The target is a bacterial TetR family transcriptional regulator.

Target sequence: MNTPARSSAQPTPARSTATSPRSRAKSDRRGQLVAAAERLFAEHGYLAVRLEDIGAAAGVSGPAIYRHFPNKEALLVELLVGISTRLLAGATEVADKAEDADHALAALIDFHLDFALGESDLIRIQDRDLGNLPATAKRQVRRKQRLYVEIWVEILRRRDPELTEGDARLMAHATFGLLNSTAHSLKPGSTRTAEASSRSVLREMTVAALTSAGLRR

Starting minibinder sequence: SKSRPEKFFEVILEYFKRFNPEAAKLDPKFEDLIDEYREDFGDGDDDDDFDDIDDEFQKLFSEYIDAIEQ

Structure prediction before any mutation:
């Protein structure tokens, strides 16, 4: 078991591909359906998109879609449970690797920035369509969102022990609102808007706001 | 004296003012959100409260970003 099992085809040297392109193409098909759903839900809203529209956009036939997803609700669950899972796991990892609270805070800010700037479609879907999840999936997303917030609260209070839980939670939510708002401002704007919402400005602003509210200054 | 969240928002507002001084006319809105959050937060661990506060902050900051454009 020297390679990741069943995750991709590995060609053999010099002769032929030992694992067929069809096996790799099948796993790519599921990912293509998810990517198409993300784009279409973000552009049109969940309710306006049909499963067959997703299939057509992904180049997957109607019958073949059902081998991966029984309906568009399953695709919405995949997207929103998936992103909340990735955020919680990633934040846990970067915070655990950090040497102290200051480095953990910087790592959390960078992690959230990468999400906010790179996943604008998912932010829009989450903001607009979370209510379309089945109750069990919505509860999973909400629990993971609460746990994500609590990672930030813990780091903020470790850095600044006099900060109350309530104020730390408020500042964390405000930070998410600030950074996630960039997903809604991607329309063509002035050069000033592009500069103000650049990664470096957002990072500097967030660090300054979270540390200036601390007692270190 | 200003609370920690108030200082947080003041820093953010000063950054927006660098790009458009008209952002100052949005100045008092974050204080209202802070007060509203503190009144509601003490009673609620409700998932819907979680959504409401994030939506309100996103709307506020979108208004600041829009103010930069004009």

All structures here are computed, and the effects on binding are predictions that have not been tested experimentally.

## Trial 1: D54→Q

D54→Q was expected to enhance affinity and became the incumbent. On the binder's third helix, the aspartate had hydrogen-bonded to target H173. Glutamine kept that bond and also packed against target H173 and F176. The longer, neutral side chain probably suited this aromatic patch because it could lie against the rings without bringing a charge along.

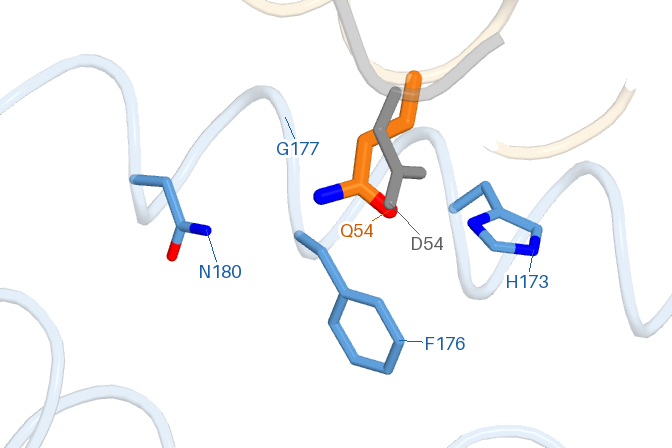
D54→Q, with the old side chain in gray, the new one in orange, and target H173, F176, G177 and N180 in blue. Each close-up shows one of several predicted models, with close polar atoms joined by dashes; only those that persist from model to model count as bonds in the text.

## Trial 2: F61→M

With F61→M, the design was predicted to bind more weakly, so phenylalanine stayed. Its ring, farther along helix 3, had covered target G177 and L178, whereas methionine reached only L178. Glycine leaves the backbone of a helix exposed, and a broad ring may cover that spot better than a flexible chain.

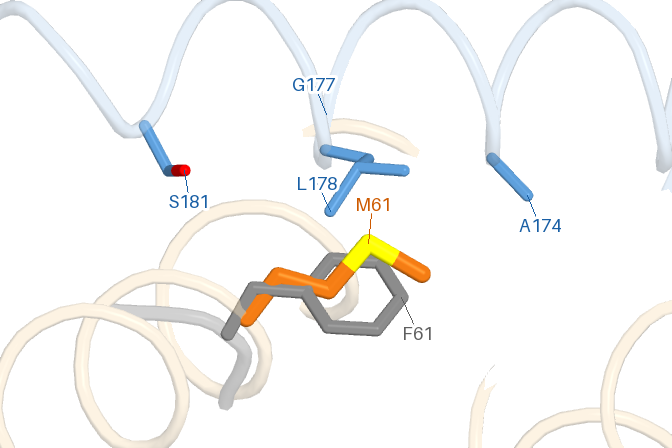
F61→M beside target A174, G177, L178 and S181.

## Trial 3: Q58→S

Q58→S left predicted affinity about the same and was not kept. This helix 3 glutamine had hydrogen-bonded to target D127 and H184 and rested against G177, N180, S181 and H184. Serine retained only G177. Binder E14 and Y15 gained contact with target L215, which may have compensated, or the polar bonds may have offered little over bonding to water.

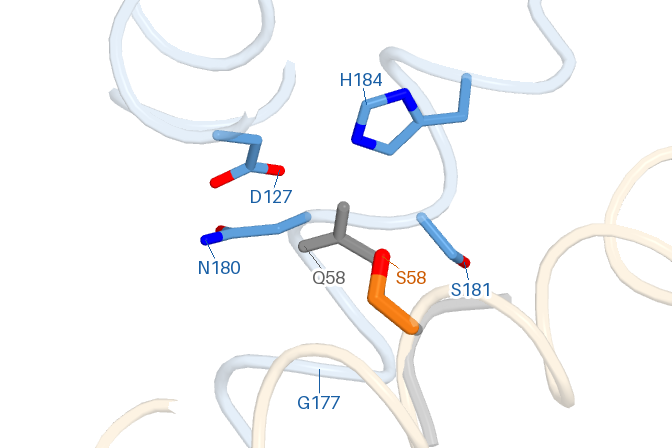
Q58→S with target D127, G177, N180, S181 and H184.

## Trial 4: F57→H

F57→H, in the middle of helix 3, was expected to hurt binding and was discarded. Phenylalanine had lain against target L170 and A174. Histidine traded L170 for H173 and hydrogen-bonded to the A174 backbone. Nearby, binder Q54 lost contact with target F176, and binder Q58 lost its bond to target H184. The new bond apparently could not repay the disturbed packing.

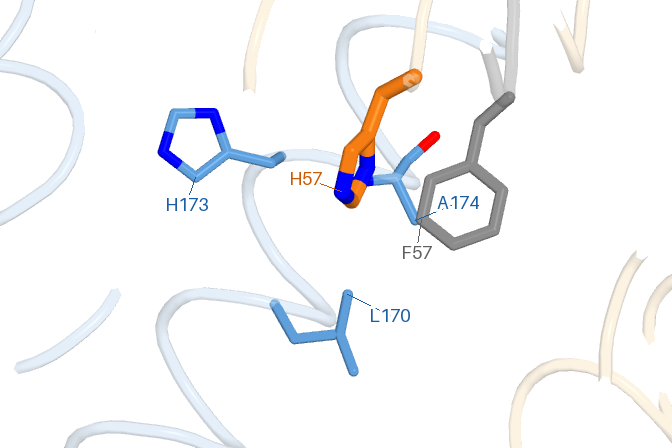
F57→H next to target L170, H173 and A174.

## Trial 5: D66→E

D66→E was expected to make little difference to binding, and the incumbent stood. Late in helix 3, aspartate had hydrogen-bonded to target S185 and touched L186, while the longer glutamate only grazed S185. Those contacts therefore seemed dispensable. Elsewhere, binder F9 took over from binder Y37 in touching target L170.

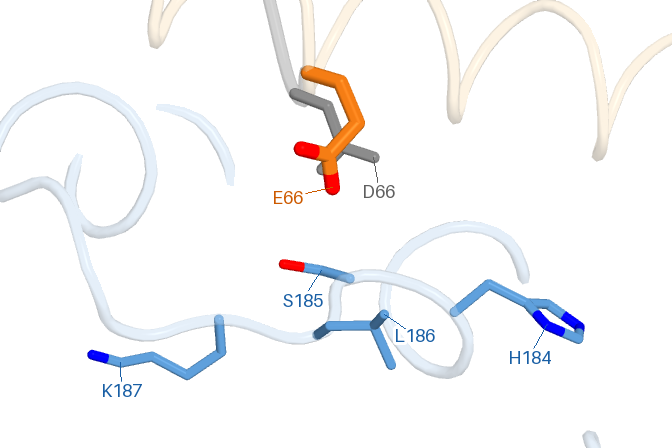
D66→E near target H184, S185, L186 and K187.

## Trial 6: I68→A

The I68→A variant was expected to be a weaker binder and was dropped. Near the end of helix 3, isoleucine had leaned on target R192, but alanine made no lasting contact. Arginine has a nonpolar stem that a branched side chain can pack against, and a methyl group was probably too short to reach it.

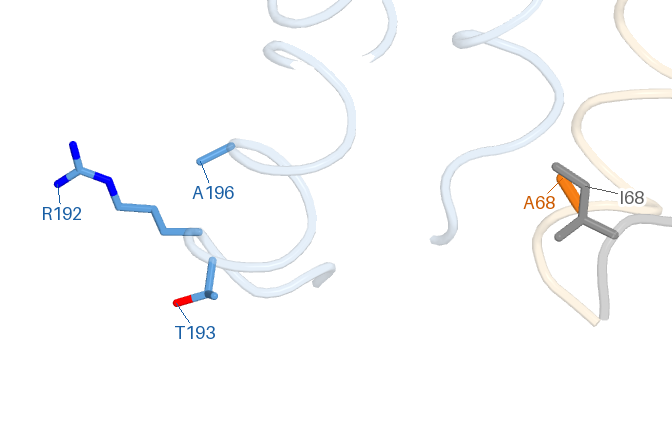
I68→A with target R192, T193 and A196.

## Trial 7: F50→T

F50→T was predicted to bind about as tightly as the incumbent and was not adopted. Early in helix 3, the ring had packed against target R169 and H173, while threonine merely brushed H173. Binder F9 gained target L170, and binder F61 lost target G177. These contacts did not explain why removing so large a side chain was tolerated.

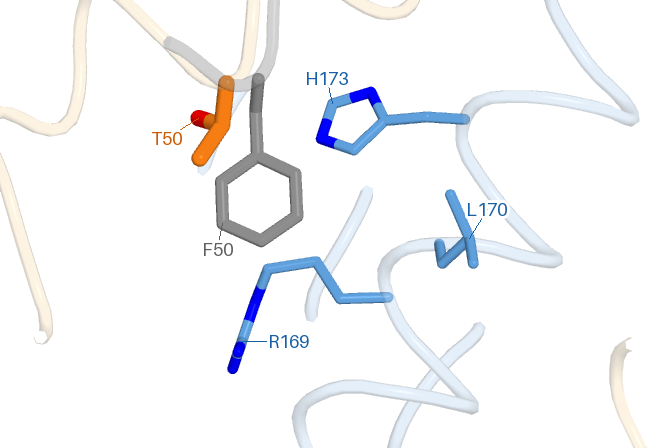
F50→T beside target R169, L170 and H173.

## Trial 8: Q54→I

Q54→I was expected to reduce affinity, so glutamine remained. Isoleucine preserved the packing against target H173 and F176 but could not hydrogen-bond to H173. Aspartate had offered the bond alone and isoleucine the packing alone, which suggested that glutamine's advantage lay in supplying both.

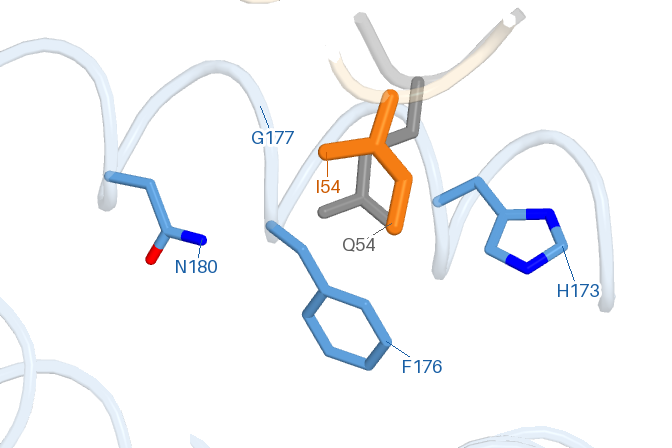
Q54→I among target H173, F176, G177 and N180.

## Trial 9: F61→N

The design carrying F61→N was predicted to bind far more weakly and was rejected. Asparagine gave up the ring's contact with target G177, though it touched L178 and S181 and hydrogen-bonded to S181 and the L178 backbone. Binder F57 also lost target L170. Taken with the methionine result, this suggested a need for broad nonpolar coverage, with an added cost for stripping water from an amide.

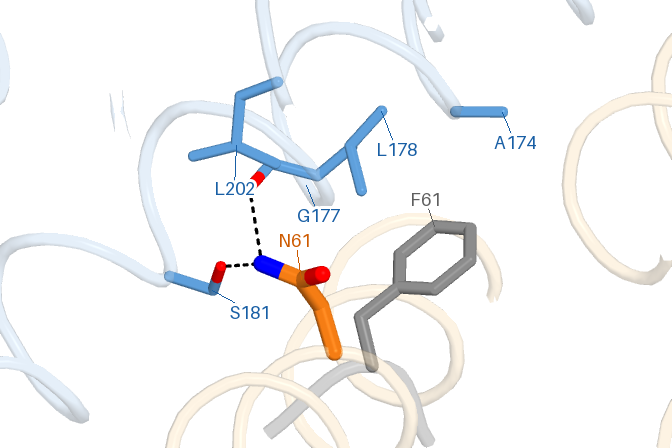
F61→N with target A174, G177, L178, S181 and L202.

## Trial 10: Y15→S

Y15→S, on the binder's first helix, was expected to hurt affinity, and tyrosine was retained. It had hydrogen-bonded to target E204 and spread across E204, M205 and A208. Serine touched only M205. Both residues carry a hydroxyl, but the ring probably supplied the reach for that bond as well as the packing surface.

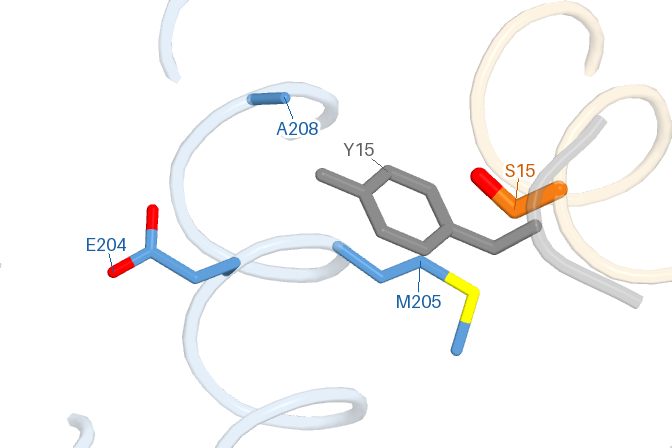
Y15→S alongside target E204, M205 and A208.

## Trial 11: S3→T

S3→T was predicted to bind more tightly and joined Q54 in the new incumbent. Neither side chain at this position in the binder's N-terminal loop made a steady contact with the target. Its neighbor R4, however, gained hydrogen bonds to target S212 and the L210 backbone, while also coming near the like-charged target R159. The benefit may have been indirect, with the branched threonine shaping how helix 1 presented R4.

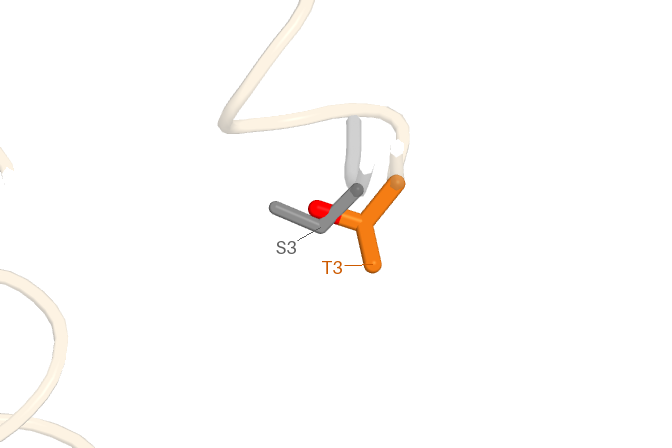
S3→T, with no target residue close enough to be drawn.

## Trial 12: F50→L

F50→L was expected to give a weaker binder and was set aside. In the current incumbent, F50 lay against target R146, V149 and H173. Leucine kept only H173, and binder I53 lost its own contact with that histidine. Reduced packing might have been responsible, but the smaller threonine had been tolerated in the earlier incumbent, where F50 had different partners, so size alone was no explanation.

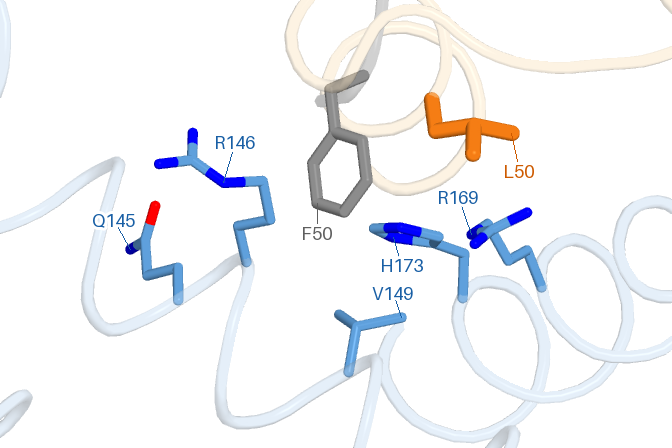
F50→L near target Q145, R146, V149, R169 and H173.

## Trial 13: Y37→F

The helix 2 replacement Y37→F was expected to reduce affinity and was not carried forward. Phenylalanine kept the contact with target L170 and added R169, so the local contacts gave no clear reason. Farther away, binder F16 lost target M205 and binder F50 lost target V149, perhaps because the binder sat differently without the hydroxyl.

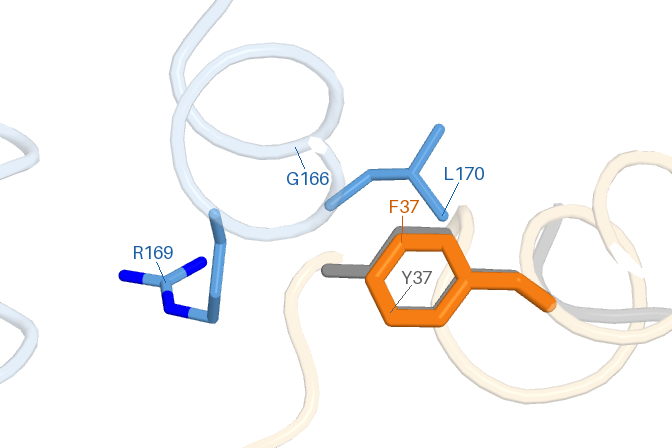
Y37→F beside target G166, R169 and L170.

## Trial 14: I12→L

Predicted binding was essentially unchanged by I12→L, and isoleucine stayed. From helix 1 it had touched target M205 and A209, while leucine touched only A209. The site seemed to accept different branching in an aliphatic side chain of the same size.

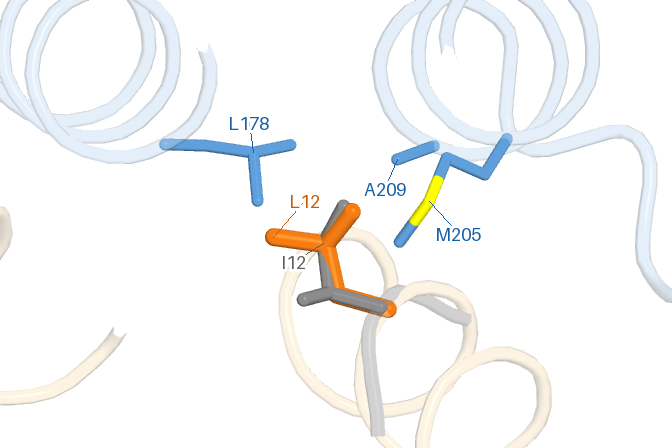
I12→L with target L178, M205 and A209.

## Trial 15: E69→N

E69→N was expected neither to help nor to hurt, leaving the incumbent in place. At the tip of helix 3, glutamate's packing against target L186 gave way to a hydrogen bond from asparagine to target S185. This may have been an even trade at the edge of the interface.

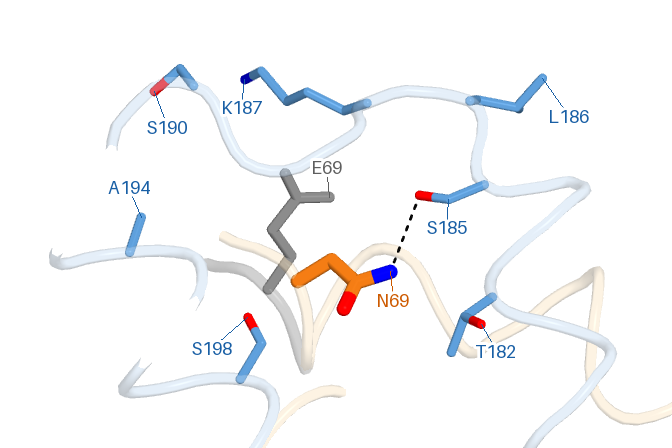
E69→N near target T182, S185, L186 and K187.

## Trial 16: R4→K

With R4→K, the binder was predicted to bind more weakly, so arginine was kept. Lysine preserved the salt bridge to target D160 and the contact with L163. It lost the packing against target M171 and S212, along with the hydrogen bonds to S212 and the L210 backbone. Positive charge alone seemed insufficient, probably because arginine's flat guanidinium group can bridge more widely spaced partners.

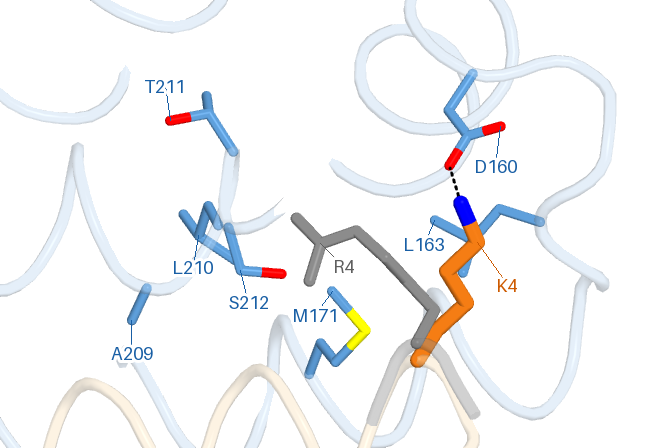
R4→K among target D160, L163, M171, L210 and S212.

## Trial 17: I12→Y

I12→Y was expected to hurt binding and was discarded. Tyrosine kept target M205 and A209, added L178 and T206, and hydrogen-bonded to T206. However, binder I34, I65 and I68 lost target L170, T182 and V201, respectively. Since leucine had been tolerated, the bulkier ring may have gained local contacts by nudging the other helices out of place.

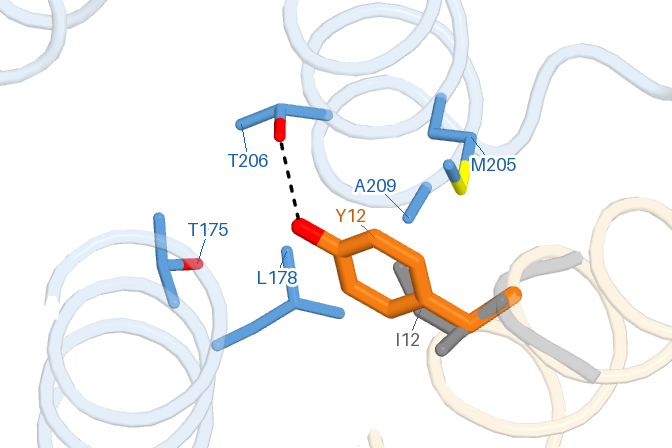
I12→Y with target T175, L178, M205, T206 and A209.

## What the predictions favor

The best design combined S3→T/D54→Q and was expected to be a stronger binder than the start, with a confidently predicted interface.

Final sequence: SKTRPEKFFEVILEYFKRFNPEAAKLDPKFEDLIDEYREDFGDGDDDDDFDDIQDEFQKLFSEYIDAIEQ

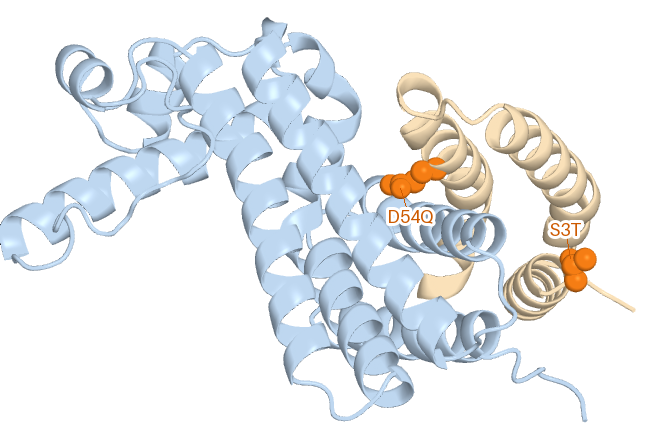
The final complex, with the target in pale blue, the binder in pale orange, and the S3→T/D54→Q side chains as orange spheres.

The predictions favored a nonpolar center on helix 3, with binder F57 against target L170 and A174, and binder F61 over target G177 and L178. Beside them, binder position 54 did best with a neutral side chain that both hydrogen-bonded to target H173 and packed against F176. Binder position 68 preferred isoleucine's reach to alanine's, and position 37 on helix 2 preferred tyrosine to phenylalanine.

On helix 1, the models favored arginine at 4 for target D160, L210 and S212, with threonine just before it. They also favored a medium aliphatic residue at 12 against target A209, and tyrosine at 15 across target E204, M205 and A208. Binder F8's nonpolar contacts and the salt bridges from binder R38 and D51 to target D167 and R142 were present at both start and finish but were never probed. Binder positions 58, 66 and 69 tolerated the polar alternatives tried, while 50 gave mixed results.

The predictions argued against polar residues at binder positions 57 and 61, even ones that added hydrogen bonds, and against methionine at 61, small side chains at 15 and 68, lysine at 4 and a bulky ring at 12.